A nanobody against the helical face of Pas23

A tryptophan stood out from one helix of the target, Pas23, offering a broad ring to pack against and a nitrogen for hydrogen bonding. A neighbouring helix added a row of acidic, basic and nonpolar side chains. The binder was a 122-residue nanobody, numbered here sequentially along its chain, as is the target. All structures and binding effects were computed, and none was measured.

Target sequence: MPLGTPVDPAFVLGTREHAERLTEGRHAGVQAALQWLAFSHLPEDLQRFSRPFYQTAAELLIEITVDSPELTTALNSLVEAKDWAVRAGIRAKHGRPGPVARPATVVNPPLFEEPGQ

Starting nanobody: QVQLQESGGGLVQAGGSLRLSCAAAGRDFEIFRAGWFRQAPGKEREFVGTMSWLTGRTYYADSVKGRFIISRDNAKNTVYLQMNSLKPEDTAVYYCAALIEDLSSPGLTMYWGQGTQVTVSS

Backbone model:
């Protein structure tokens, strides 16, 4: 058994190649979501904030083999959560950059606005 | 509903460049993340690259790293793919995909463009 034998990236969680293998033949939305959960490009110290989301998605895809709008919704929600977690991890390592600004929306206040207005 | 429209495809000689655009149009939406995929005849769709609006981070397939650059123009709700040093192997239909929060519909939804043909000749 040679030490240092290269591991096939298609069997390493969080790589683009693993995501390609796991979603081969699946709906385009499933494929895109898992690709967007990949984390091998992140600095190693930040990968730990993304890894749980990828791992959860991979486990779901192993168990749920029939694509559906519900499945893609779950995966898209994981993509959102992962991006927020990585942003929070960056903040924790680099100090407090100030309040997190959310993207602007056409619905101005974070509170309710009346219907039809 | 939000719609994505790609443009900028065409025929180019090897070594050349093209810039693809993907404009999101509609009412009351926000882009959360966008990316590019491509599909050559007889092959599976292949990831090209993606950009997160929340982190500012991009990442790319190894086959395009250093040659392709994703950028955005928030005022135009547009994501771009600058493709440099093009090779015949880059020939494919390129698709834009985006996770978008449509305020008239709950949740983040993945939207896809219709695709734009890129052909790289030797």
């Amino acid at each position: 058994m040679p030490l240092g034998t290269p591991v096939d990236p298609a069997f390493v969680l969080g790589t683009r190649e693993h995501a390609e293998r796991l979603t081969e033949g699946r709906h385009a939305g499933v494929q895109a979501a898992l690709q967007w959960l990949a984390f091998s490009h992140l600095p190693e110290d930040l990968q730990r904030f993304s890894r749980p989301f990828y791992q959860t998605a991979a486990e779901l895809l192993i168990e749920i083999t029939v694509d559906s709008p519900e499945l893609t919704t779950a995966l898209n929600s994981l993509v959102e959560a992962k991006d927020w977690a990585v942003r929070a991890g960056i903040r924790a390592k680099h100090g407090r950059p100030g309040p997190v600004a959310r993207p602007a929306t056409v619905v101005n206040p974070p509170l309710f606005e009346e219907p039809g207005q | 509903q939000v719609q994505l429209q790609e443009s900028g495809g065409g025929l180019v000689q090897a070594g050349g460049s093209l810039r693809l655009s993907c404009a999101a149009a509609g009412r009351d939406f926000e882009i959360f993340r966008a990316g590019w995929f491509r599909q050559a005849p007889g092959k599976e769709r292949e990831f090209v690259g993606t950009m997160s609006w929340l982190t500012g981070r991009t990442y790319y397939a190894d086959s395009v790293k250093g040659r392709f650059i994703i950028s955005r123009d928030n005022a135009k709700n547009t994501v771009y793919l600058q493709m440099n040093s093009l090779k015949p192997e880059d020939t494919a239909v390129y698709y834009c995909a985006a996770l978008i929060e449509d305020l008239s519909s709950p949740g983040l939804t993945m939207y896809w463009g219709q695709g734009t043909q890129v052909t790289v000749s030797s």

At the start, nanobody residues R33, F37, T50, A97, L99 and M110 surrounded that tryptophan, target W36. The binding loops CDR1 and CDR2 lay along target residues V79 to R87, where nanobody R33 formed a salt bridge, and S52 a hydrogen bond, with target D83. Each design was made from, and compared with, the best one so far, called the parent sequence. All mutations were in the nanobody.

The first design, T55E, replaced a CDR2 threonine that rested on target V86. Predicted binding was weaker. The model found no reliable binding pose, so any cost of putting a charge near target D83 remained conjecture.

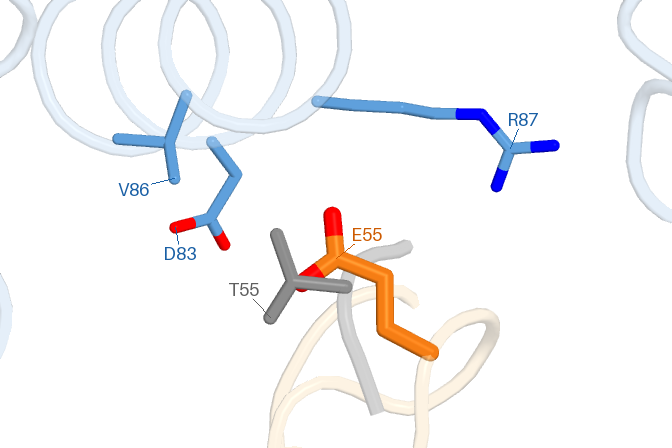
T55E laid onto the parent pose near target D83, V86 and R87, with the old side chain gray, the new one orange and target residues blue. The close-ups each come from a single predicted structure, whose polar contacts are dashed; some don't hold up in repeat predictions, and the text doesn't count them.

F32V shrank a CDR1 phenylalanine that lay across target V79, E80 and D83. This design scored below the parent sequence. Its placement was uncertain, but valine may have been too short to reach the helix.

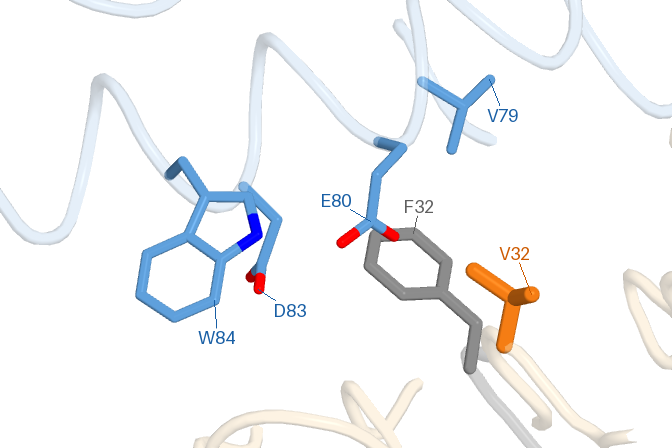
F32V beside target V79, E80, D83 and W84.

F32L+E101R changed the same phenylalanine together with a CDR3 glutamate that had no lasting target contact. Predicted binding was stronger, and both mutations were kept. L32 packed against target E80, and R101 formed a salt bridge with it. Among other adjustments, nanobody T55 reached target R87, while nanobody L99 left target W36. Turning an acid into a base beside E80 plausibly helped, though neither mutation was tested alone.

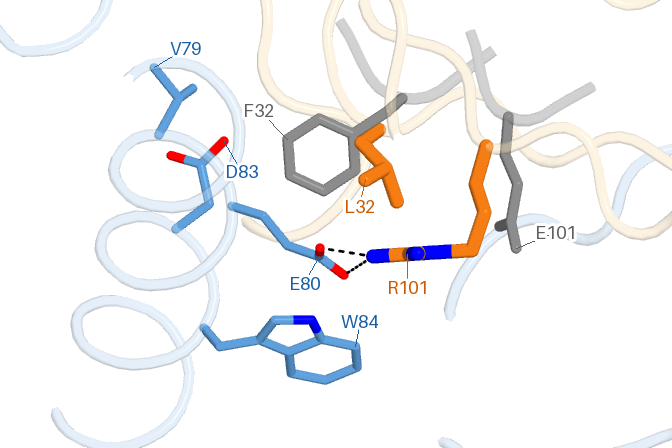
F32L+E101R with target V79, E80, D83 and W84.

T55E was tried in this new parent sequence, where the threonine touched target V86 and R87. The design scored level with the parent and was not adopted. E55 made a salt bridge to R87, but the nanobody shifted, and its S52 and L54 lost hold of target D83. The gain and losses may have cancelled.

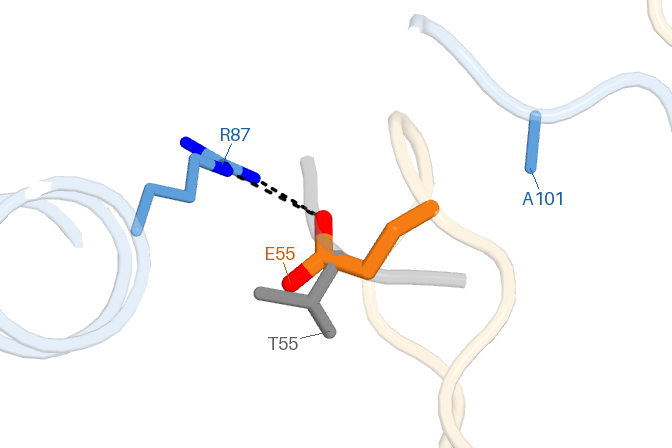
T55E near target R87 and A101, with the parent laid onto the new pose.

T55V swapped the hydroxyl of that threonine for a methyl group, again beside target V86 and R87. By the model, the design was less likely to bind. Valine kept both contacts, while nanobody F47, R57 and Y59 lost packing on target W36, L46 and L42, respectively. The local contacts did not explain the decline.

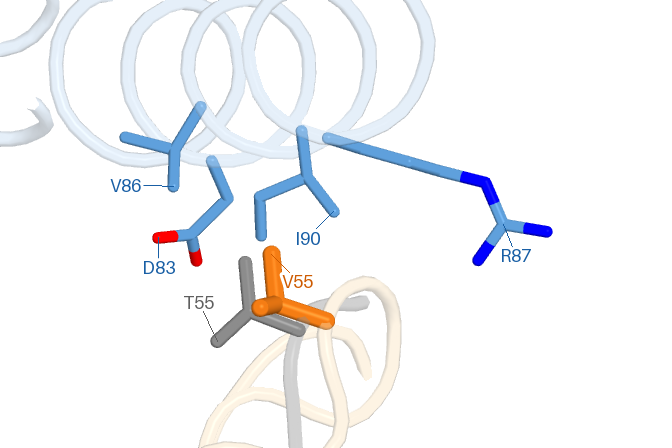
T55V with target D83, V86, R87 and I90.

T109G removed a CDR3 side chain that only grazed target N76. The design scored above the parent sequence and replaced it. Glycine was equally peripheral, and nanobody L108 lost a backbone hydrogen bond to N76, while nanobody T55 let go of target R87. No new contact accounted for the gain; a more flexible loop was one possibility.

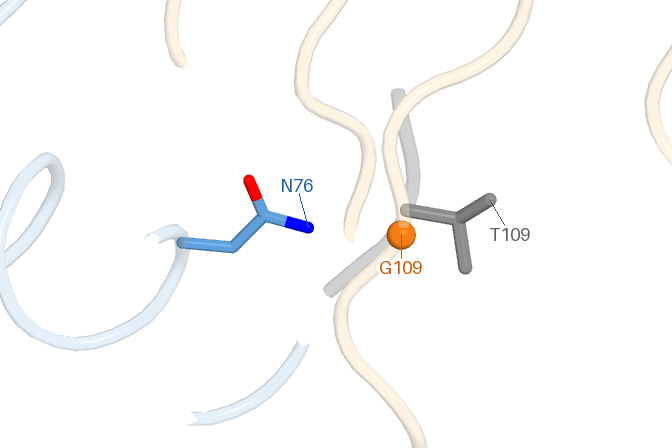
T109G next to target N76.

L54I altered a CDR2 leucine that packed on target D83 and W84 and made a backbone hydrogen bond to target R87. Predicted binding was stronger, and the mutation was carried forward. Isoleucine preserved these interactions and added packing on R87, while nanobody M110 reached target A33. Branching closer to the backbone probably fitted this patch better at no extra size.

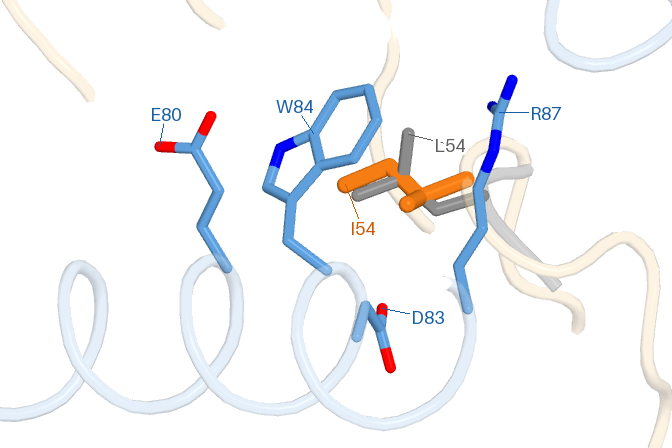
L54I among target E80, D83, W84 and R87.

T55E was then made beside the new isoleucine, with the threonine lying on target D83 and V86. This design scored far below the parent sequence. E55 paired with target R87 as the pose moved, nanobody S52 and I54 lost D83, and the I54 backbone bond to R87 broke. The salt bridge apparently came at the expense of more valuable CDR2 contacts.

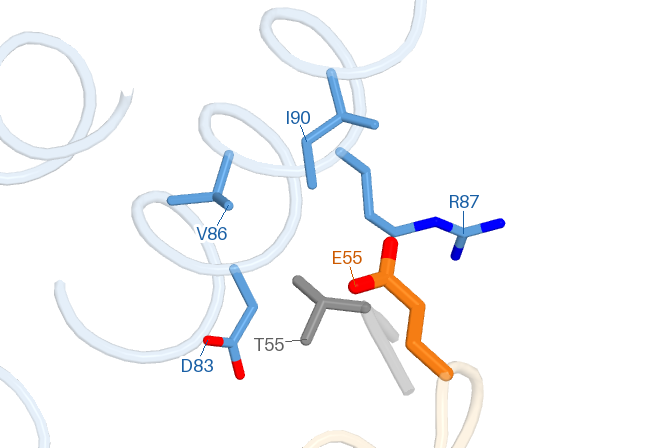
T55E with target D83, V86, R87 and I90.

R33W+L99Y put aromatic rings in place of a CDR1 arginine, which packed on target W36 and paired with D83 close to K82, and a CDR3 leucine, which touched target N76 and V79. The model judged the design much less likely to bind. No dependable pose emerged. Lost charge pairing or crowding could have been responsible, and the two mutations could not be separated.

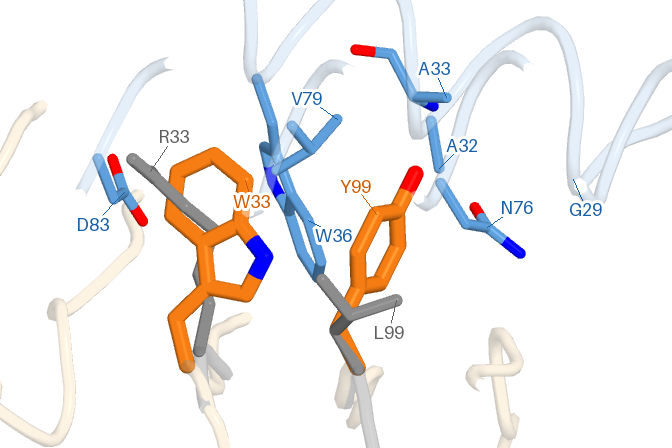
R33W+L99Y laid onto the parent pose near target A32, W36, N76, V79 and D83.

R57S shortened a CDR2 arginine that brushed target P43, L46 and I90. Predicted binding was stronger, so serine entered the parent sequence. It made no persistent target contact. The benefit may have come from removing a long, charged side chain from a nonpolar patch that offered it no partner.

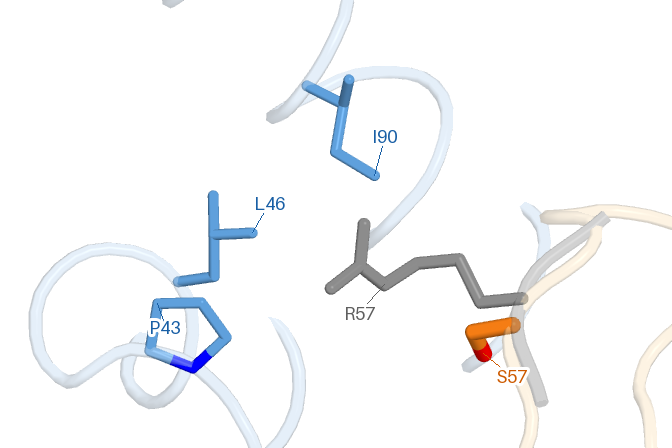
R57S near target P43, L46 and I90.

R33F changed only the arginine that lay on target W36 and paired with target D83. The design scored far below the parent sequence. As with tryptophan here, the model could not place the nanobody with confidence. This suggested that a ring could not replace arginine, which supplies both a packing surface and a positive charge.

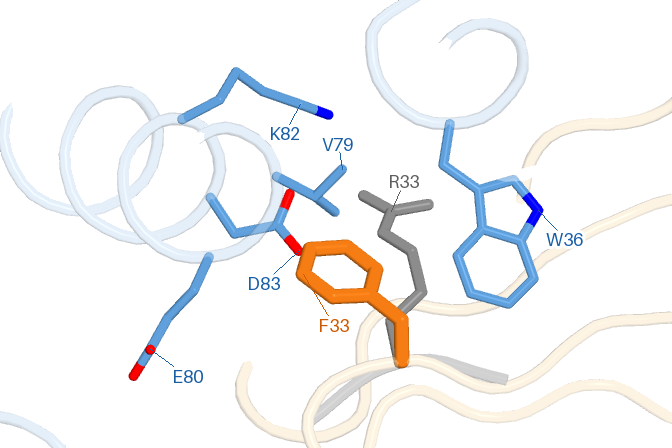
R33F laid onto the parent pose among target W36, V79, E80, K82 and D83.

T55E+Y59S changed two CDR2 residues, the threonine on target D83 and V86 and a tyrosine on target H41. By the model, this design was more likely to bind, and both mutations were retained. E55 packed on D83, V86 and R87, despite sharing the charge of D83, and made no salt bridge. S59 kept H41 and hydrogen bonded to target R16, which lost its salt bridge to nanobody D62. This time CDR2 kept its hold on D83. Serine at 59, or the earlier R57S, may have helped accommodate the glutamate, but neither new mutation could be credited alone.

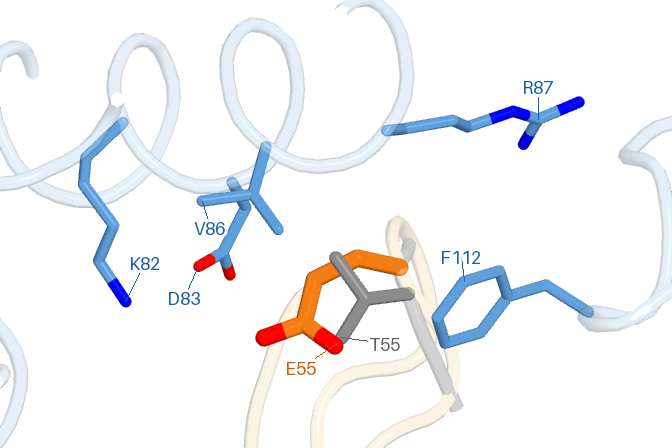
The T55E mutation of this design, with target K82, D83, V86 and R87.

L99F enlarged the CDR3 leucine that now touched target N76, V79 and E80. Predicted binding was much weaker. No trustworthy pose was found, echoing the design with tyrosine here. The space against the helix was probably too tight for a rigid ring.

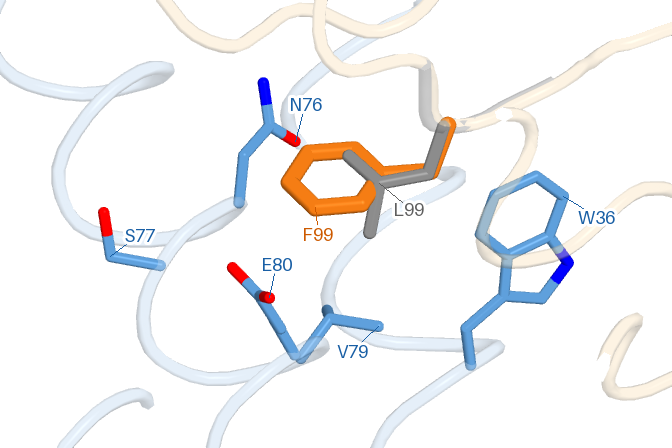
L99F laid onto the parent pose beside target W36, N76, V79 and E80.

L32Y returned a ring to the CDR1 position where leucine packed on target E80. The design fell far below the parent sequence in score. Tyrosine still touched E80, but the pose shifted, and nanobody L108 gained contacts with target N76 and E80. These evidently did not compensate; the longer, hydroxyl-tipped side chain may have pushed the nanobody out of register.

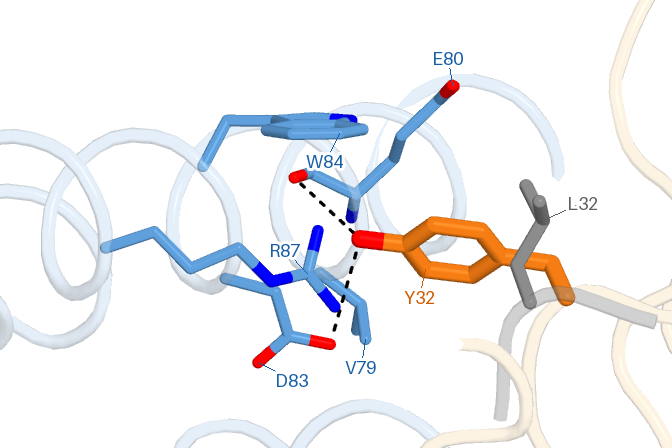
L32Y with target V79, E80, D83, W84 and R87.

R101H replaced the CDR3 arginine that formed a salt bridge with target E80. The design was much less likely to bind, by the model. Histidine packed on E80 and hydrogen bonded to it. Nanobody S52 and E55 turned to target R87, while S52 and I54 lost target D83 and the I54 backbone bond disappeared. A shorter, mostly neutral side chain seemed unable to anchor the nanobody as arginine had.

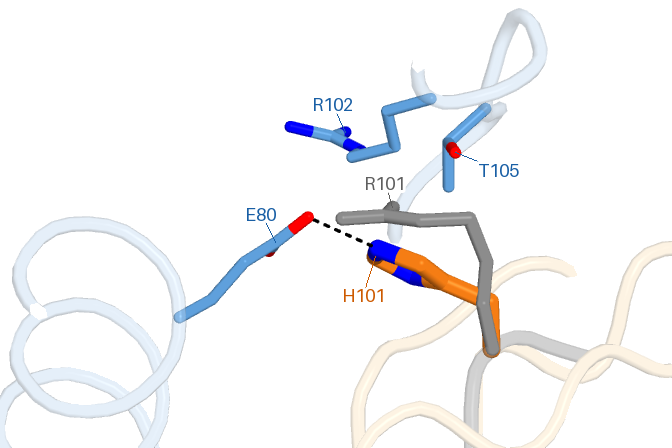
R101H near target E80, R102 and T105, with the parent laid onto the new pose.

G35Y added a large side chain at a CDR1 glycine that lay just within reach of target W36. Predicted binding was far weaker. The model settled on no credible pose. The glycine probably left room for the target's tryptophan, room that tyrosine would have filled.

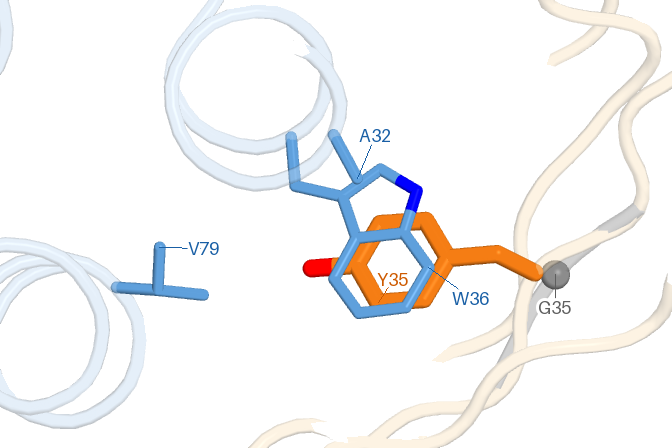
G35Y laid onto the parent pose near target A32, W36 and V79.

I54W enlarged the CDR2 isoleucine that packed on target D83 and W84 and bonded through its backbone to R87. The design scored far below the parent sequence. Tryptophan lay instead on target A101 and R102 in a shifted pose. Nanobody E55 paired with R87, but the hydrogen bonds from nanobody T50 to target W36 and from S52 to D83 were lost. The ring was probably too large for the spot that leucine and isoleucine had occupied.

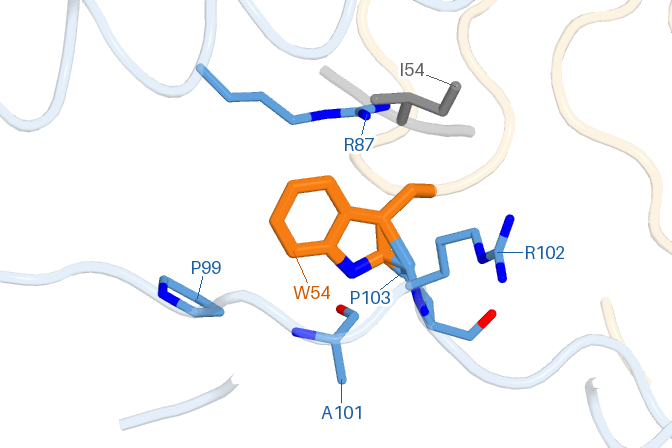
I54W near target R87, A101 and R102, with the parent laid onto the new pose.

The best design overall carried F32L+L54I+T55E+R57S+Y59S+E101R+T109G. It scored far above the starting nanobody, and its predicted interface was confident.

Final nanobody: QVQLQESGGGLVQAGGSLRLSCAAAGRDFEILRAGWFRQAPGKEREFVGTMSWIEGSTSYADSVKGRFIISRDNAKNTVYLQMNSLKPEDTAVYYCAALIRDLSSPGLGMYWGQGTQVTVSS

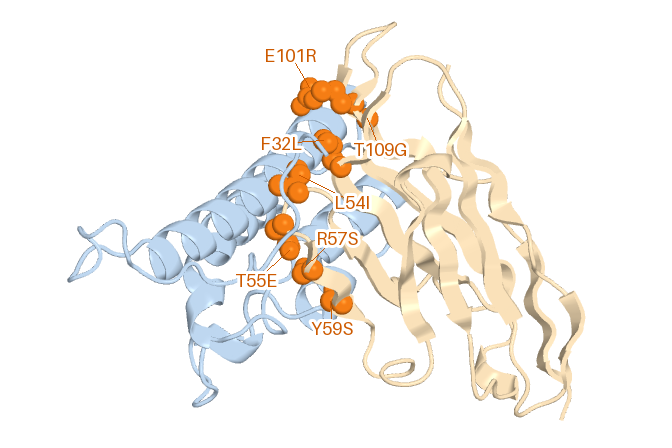
The final complex, with the target pale blue, the nanobody pale orange and the mutated side chains as orange spheres.

The predictions favored a binder that enclosed target W36 without crowding it. Nanobody F37, F47, A97 and M110 supplied nonpolar packing, T50 a hydrogen bond and G35 apparently the space, while W112 covered target A28 and A32 nearby. On the other helix they favored arginines facing the acids, nanobody R33 for target D83 and R101 for target E80, with S52 also bonding to D83. Medium-sized aliphatic residues suited the positions between: leucine at 32 and 99, and isoleucine at 54. At the margins, small residues were preferred, with serine at 57, glycine at 109 and, alongside E55, serine at 59.

The predictions disfavored new aromatic rings at nanobody positions 32, 33, 35, 54 and 99, histidine at 101, and valine at 32 or 55. Glutamate at 55 depended on its surroundings. No design in which it formed a salt bridge with target R87 scored above its parent, and each of them lost the S52 bond to target D83. Preserving the CDR2 hold on D83 appeared to matter more than adding that charge pair.